# Side-chain swaps in a minibinder for a DUF3806 domain-containing protein

The target is a DUF3806 domain-containing protein from Planctomycetia.

Target sequence: MTANPFLHIRSAKLRILPGEDDELVNEGMYGKACAQYLQTSLAGRGYSVPFVVCEDWGWWVDVKGLDFTCGIGVYGIQIDDSGDLDLCVTVLTPKGKKWSWTKLRSIDTSAEVDKLHETIRSIFEDDVDVTIVCESPDFPLE

Starting binder sequence: MAGLTKSEYRRAFMKYFARFAHAAFYGDEDTMRENARALKELAENPEVKRRVERFLRRLPQFRKYFEQ

Modelled complex:
Amino acid sequence: MTANPFLHIRSAKLRILPGEDDELVNEGMYGKACAQYLQTSLAGRGYSVPFVVCEDWGWWVDVKGLDFTCGIGVYGIQIDDSGDLDLCVTVLTPKGKKWSWTKLRSIDTSAEVDKLHETIRSIFEDDVDVTIVCESPDFPLE
Amino acid sequence: MAGLTKSEYRRAFMKYFARFAHAAFYGDEDTMRENARALKELAENPEVKRRVERFLRRLPQFRKYFEQ
């Protein structure tokens, strides 16, 4: 009964963006650069990612084209006084059967959720400027 | 009384609130309750209290986890 795993990452290019502080719902909860990076990178991998948006808990990366609501959570906190962030991401959509009101039946999200997670991991692994610190079953930022 | 700095309060808020919100997507009520308790304790800080109250005003279905 575990949530989808978190990918804990660091990257000097995924820093606090100019103007980001003015977009935050809760001060200090960053991640816009990483959300935009995933938006662009997932689009390059064939996903439809029409928007990213700041929520009160982090940044939502919206993923369309699946039979269920799907998104990625991005969380970022400053490491020090620089704009560098300690970051993690996770697919927020639980694996398993969900009732679909548009299809009037249960659908199973597991294969697409697993595929999305592995695609995100691959995006980070393929980028020399991104370091995967770990994959964790629990929220890894402290 | 907690001697946390402003930065330490923000970091702790992020941790507990992110954990709560994540657990909510999964319906993991035990994790939600655990992190709601941590947020209540942190809400001795007025900024944290205001953020929690704003959240619960917007999504009142979650208030029960903060009243236990």

Nothing here was measured: all structures and effects on binding are computed predictions.

Trial 1. The first swap is R58K, in helix 3 of the binder, where arginine forms a salt bridge with target D56. Modeling suggests that, with R58K, the binder retains about the same affinity. Lysine makes the same salt bridge, and binder R54 gains contact with target V25. Either positive side chain appears to serve here. The starting design remains the parent sequence, the best design so far and the basis for the next swap.

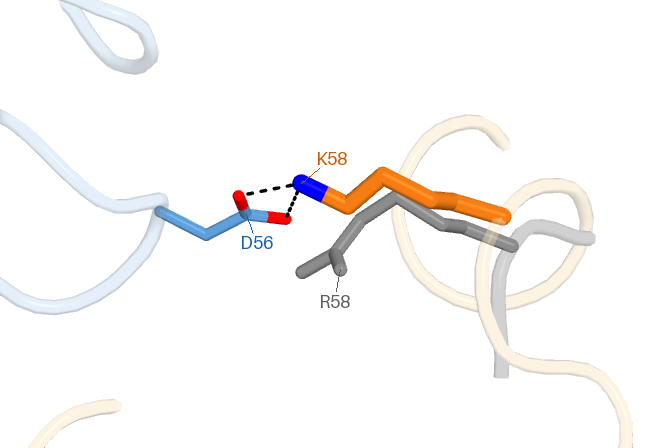
R58K beside target D56, with the old side chain in gray, the new one in orange and the target in blue. Throughout, dashed lines are the polar contacts of just the one model drawn; the text follows the consensus of the predictions, so the two can differ.

Trial 2. F25Y adds a hydroxyl to a ring in binder helix 1 that rests against target W57, W60 and L92. If we introduce F25Y, we can expect looser binding, so phenylalanine stays. The variant cannot be placed reliably on the target, leaving its contacts unknown. One possibility is that the hydroxyl must shed water to enter this hydrophobic patch and finds no hydrogen-bond partner in return.

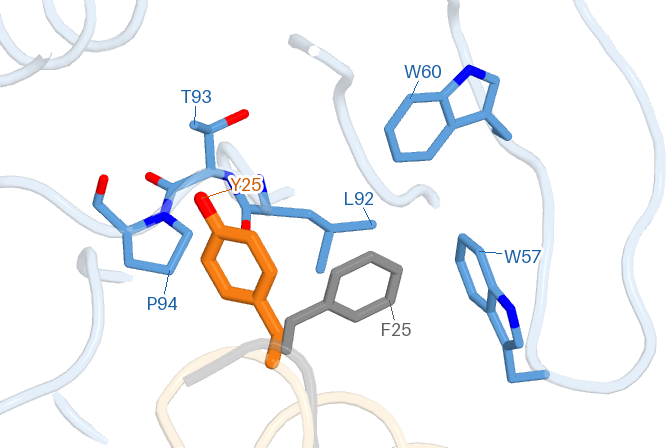
F25Y laid onto the parent's pose, with target W57, W60, L92, T93 and P94.

Trial 3. R51L replaces a helix 3 arginine that lies against target N26 and hydrogen-bonds to the backbone of target E27. Should the binder carry R51L, its affinity is predicted to fall, and the swap is set aside. The modeled complex is too uncertain to show what leucine touches. Its side chain cannot donate a hydrogen bond, however, which may account for the loss.

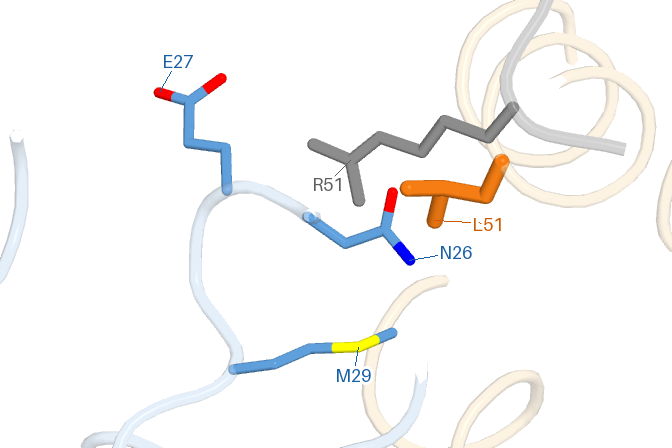
R51L near target N26, E27 and M29.

Trial 4. R11E reverses a charge in helix 1, where arginine touches target I77 and hydrogen-bonds to the target backbone at Q78 and E142. As a result of R11E, predicted affinity decreases sharply, and R11 is kept. No dependable binding geometry emerges. Glutamate cannot donate hydrogen bonds to backbone carbonyls as arginine can, and its negative charge is probably unwelcome near target E142.

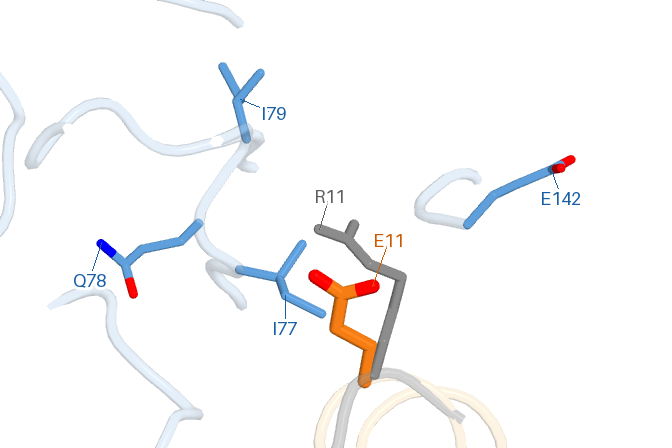
R11E laid onto the parent's pose, with target I77, Q78, I79 and E142.

Trial 5. L59R changes a binder loop leucine that has no consistent contact with the target. Against the parent sequence, L59R is predicted to make a better binder. The arginine forms a salt bridge with target E55, while binder M14 picks up target F139. The gain plausibly comes from giving an idle position a charge that complements the acidic surface nearby. This variant becomes the parent sequence.

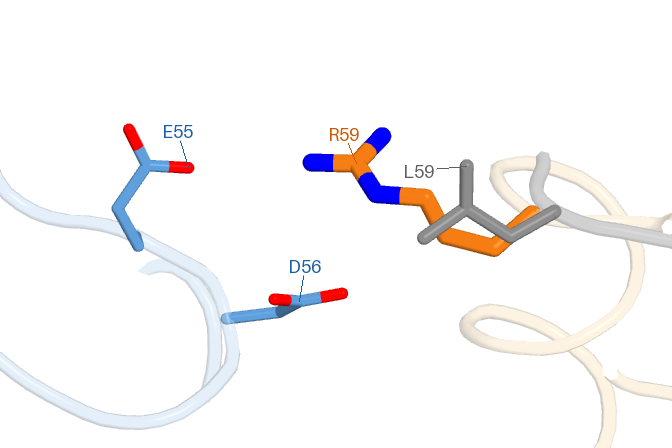
L59R beside target E55 and D56.

Trial 6. R11W+R58N replaces two binder arginines: R11, which meets target I77 and the backbone of Q78 and E142, and R58, which pairs with target D56. Modeling suggests that, with both swaps, the binder loses a great deal of affinity, so neither is kept. W11 lies against target I77 and E142 without the hydrogen bonds, and N58 has no lasting partner. Binder F17 replaces F13 against target M29, and binder M14 and K15 lose target F139. The missing polar interactions are a likely cause, though this trial alone cannot divide the cost between the swaps.

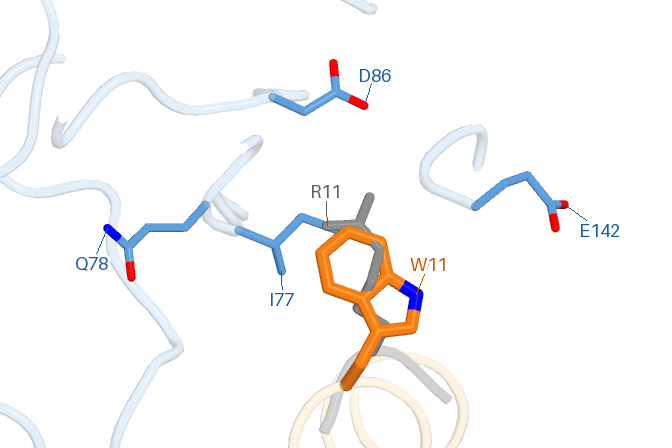
R11W with target I77, Q78, D86 and E142.

Trial 7. A21V+Y26Q alters two positions in helix 1. Binder A21 touches target W57, while binder Y26 lies against target T2, A3 and P94 and hydrogen-bonds to the N4 side chain and the backbone of N4 and V91. If we introduce both swaps, the prediction is much tighter binding, and the pair enters the parent sequence. V21 still meets W57, whereas Q26 now hydrogen-bonds to the backbone of target T93 and touches K95. Binder R10 and H22 gain contact with target E27 and L92, respectively, and binder F13 leaves target N26. Valine may fill the space beside W57 better, and glutamine may suit the target's T93 loop, but their contributions cannot be separated.

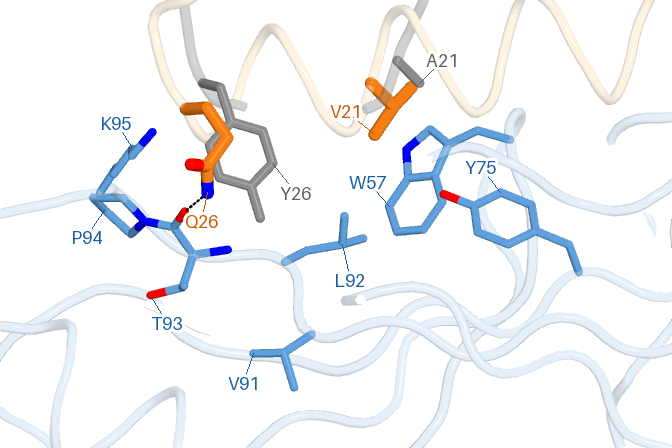
A21V+Y26Q with target W57, Y75 and the stretch from V91 to K95.

Trial 8. R58N, now on its own, removes the helix 3 arginine that leans on target D56 and forms a salt bridge with it. Should the binder carry R58N, its predicted affinity holds roughly steady, and the parent sequence stays as it is. Asparagine makes no persistent contact, so this salt bridge seems dispensable, perhaps because binder R59 already serves the same acidic patch. That points to R11W as the main cost in trial 6, although the parent has changed since then.

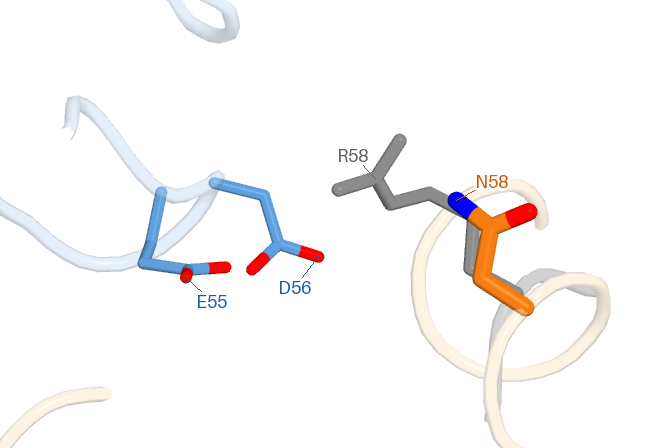
R58N near target E55 and D56.

Trial 9. M14L replaces a helix 1 methionine nestled among target M29, Y75, G76, I77 and F139. As a result of M14L, computed affinity decreases, and methionine is retained. Leucine keeps these neighbors except G76. Elsewhere, binder R11 gains a salt bridge with target D86, binder Q26 reaches target A3, and binder H22 trades target L92 for a hydrogen bond to the N4 backbone. The slender, flexible methionine probably follows this surface more closely than branched leucine can.

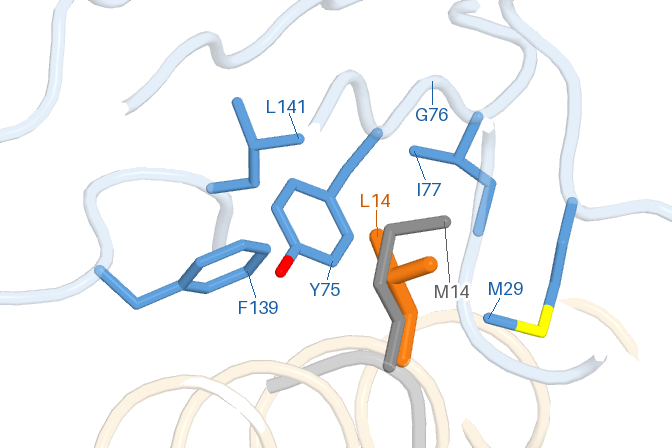
M14L among target M29, Y75, G76, I77, F139 and L141.

Trial 10. M14R+R51L changes both that methionine, in its largely hydrophobic site, and the helix 3 arginine that engages target N26 and the E27 backbone. Against the parent sequence, the pair is predicted to make a far poorer binder and is dropped. R14 retains only target M29 and I77, and L51 just grazes N26. Binder R11 loses target I77 and its backbone hydrogen bonds, although binder F17, F25 and Q26 gain contacts. R51L was already unfavorable alone, and a charge at position 14 may add to the cost by unsettling the neighboring R11.

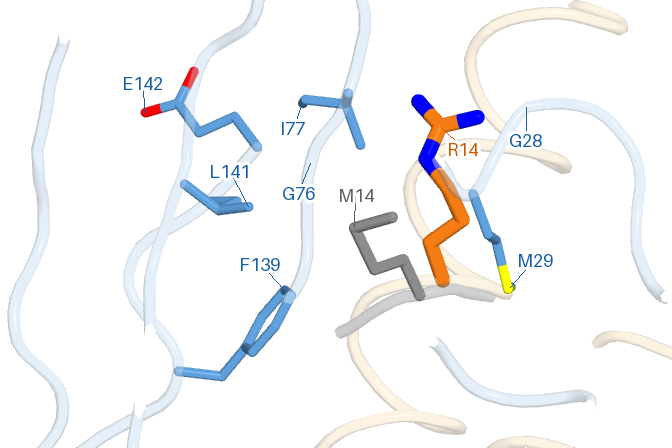
M14R with surrounding target residues, including M29, G76, I77 and F139.

Trial 11. K15V shortens a helix 1 side chain that runs alongside target F139. Modeling suggests that, with K15V, the binder loses affinity, so lysine stays. Valine keeps F139 and adds target E142, so the contacts do not explain the result. Valine's lower preference for helices, or the loss of a positive charge near an acidic surface, could contribute.

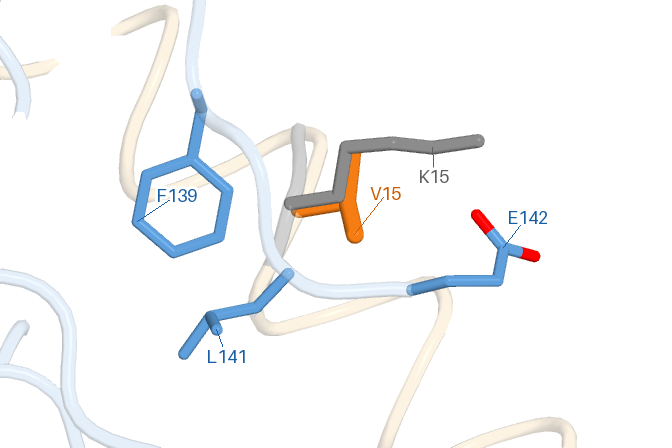
K15V beside target F139, L141 and E142.

Trial 12. F13D+V21S puts polar side chains at two helix 1 positions, where F13 touches target M29 and V21 touches target W57. If we introduce this pair, we can expect much looser binding, and neither swap goes forward. D13 finds no stable partner, while S21 remains against W57. Binder R10 loses target E27, salt bridge included, and binder R11 loses its hydrogen bond to target Q78. Binder Y9 newly meets target Q78, D80 and D81. Removing hydrophobic surface and adding a negative charge may shift the helix, but neither swap can be singled out.

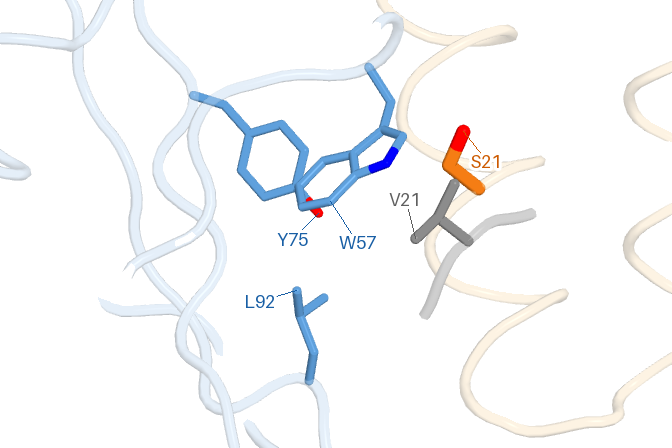
V21S with target W57, Y75 and L92.

Trial 13. R19F exchanges the helix 1 arginine that forms a salt bridge with target D138 for an aromatic residue. Should the binder carry R19F, its affinity is expected to fall, so the parent sequence keeps R19. The ring touches target F6, D138 and F139, but the salt bridge is gone. Charge pairing appears to be worth more here than broader nonpolar contact.

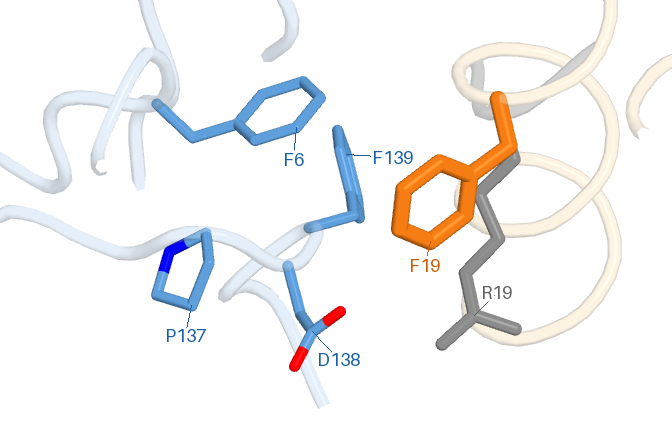
R19F near target F6, P137, D138 and F139.

Trial 14. V21L enlarges the helix 1 side chain that sits against target W57. As a result of V21L, modeled affinity decreases, and valine stays. Leucine touches the same tryptophan, so the contacts offer no clear explanation. The space may simply suit the compact shape of valine better than a longer side chain.

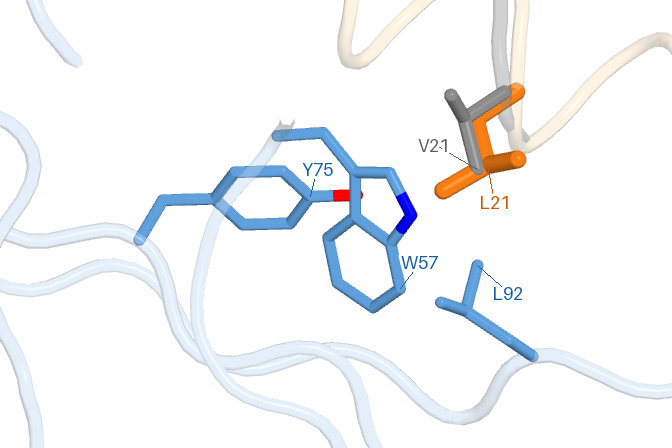
V21L with target W57, Y75 and L92.

Trial 15. F17I replaces a helix 1 ring that lies against target D56 and W57. Compared with the parent sequence, F17I is predicted to give a better binder, and it is carried forward. Isoleucine keeps W57 and no longer touches D56. Farther along the helix, binder V21 reaches target L92, and binder H22 gains target A3 and a hydrogen bond to the N4 backbone. The smaller side chain may let the helix settle more snugly while uncovering the charged D56.

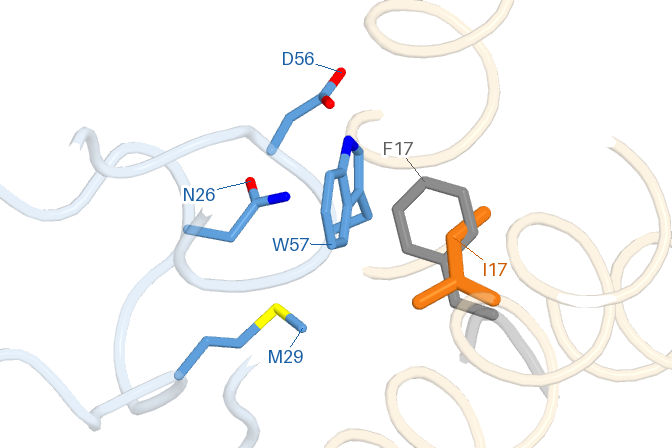
F17I among target N26, M29, D56 and W57.

Trial 16. R51T puts a short polar residue in helix 3, where arginine contacts target N26 and hydrogen-bonds to the E27 backbone. Modeling suggests that, with R51T, the binder loses affinity, and the swap is not adopted. Threonine still touches N26, and binder R10 gains target G28, but the hydrogen bond disappears. Together with R51L, this suggests that the position needs both reach and a hydrogen-bond donor.

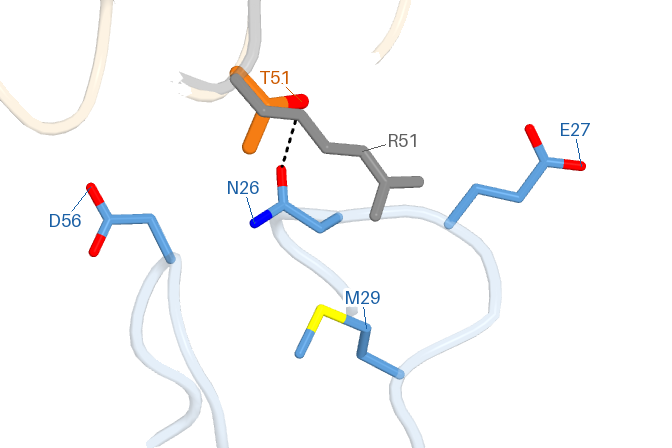
R51T near target N26, E27, M29 and D56.

Trial 17. A18Y places a large ring in helix 1, where alanine's methyl group meets target Y75 and F139. If we introduce A18Y, the prediction is much looser binding, so alanine remains. Tyrosine keeps both neighbors, adds target F6 and T90, and hydrogen-bonds to T90. However, binder M14 loses target G76 and F139, and binder V21 loses target L92. The ring probably acts as a wedge, making its own contacts at the expense of those around it.

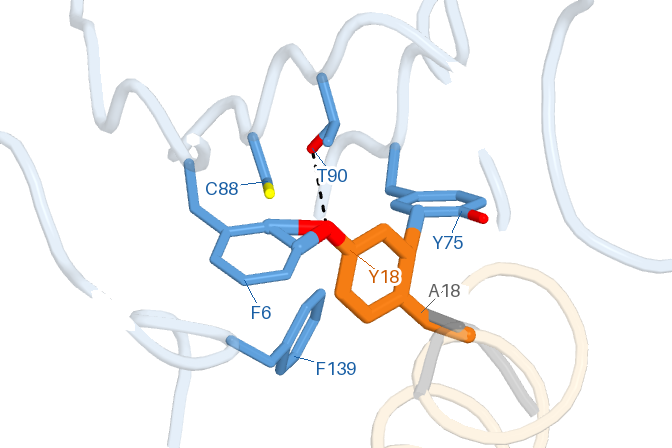
A18Y among target F6, Y75, C88, T90 and F139.

The best design overall is the one from trial 15. It carries F17I+A21V+Y26Q+L59R and is predicted to bind far better than the starting design, with a confidently modeled interface.

Final binder sequence: MAGLTKSEYRRAFMKYIARFVHAAFQGDEDTMRENARALKELAENPEVKRRVERFLRRRPQFRKYFEQ

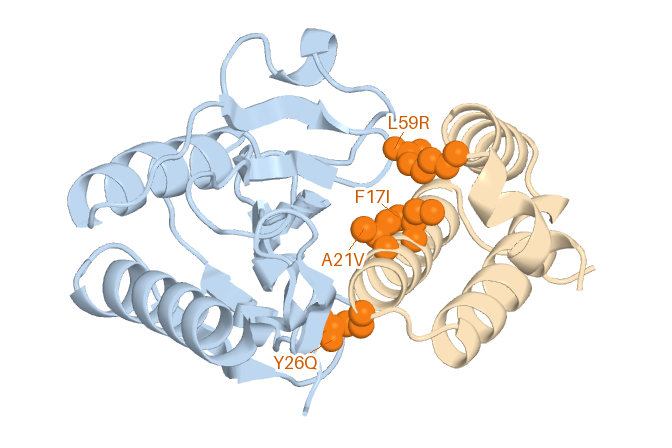
The whole final complex, with the target in pale blue, the binder in pale orange and the side chains of F17I+A21V+Y26Q+L59R as orange spheres.

For this target, the predictions favor a binder whose helix 1 presents closely fitted hydrophobic side chains. That means flexible methionine at 14 against target Y75, G76 and I77, small alanine at 18 against Y75 and F139, isoleucine at 17 and valine at 21 beside W57, and phenylalanine at 25 against W60 and L92. Binder F13 and H22 extend this face, and binder Q26 bonds to the target's T93 backbone, though the gain from Q26 is seen only together with V21.

Around that core, the predictions favor long, positive side chains. Binder R11 and R51 donate hydrogen bonds to the target backbone, R19 pairs with target D138, and R59 pairs with target E55 and D56. Lysine is preferred to valine at binder position 15, while position 58 tolerates lysine or asparagine.

The changes to avoid, on these predictions, are replacing the arginines at binder positions 11, 19 and 51, adding bulk at 18 or beyond valine at 21, putting leucine at 14, and adding a hydroxyl at 25. Charged or polar residues at 13, 14 and 21 also look unfavorable, although they appear only in paired swaps. Extra contacts alone are a poor guide: the favored side chains fit their own space and leave their neighbors in touch with the target.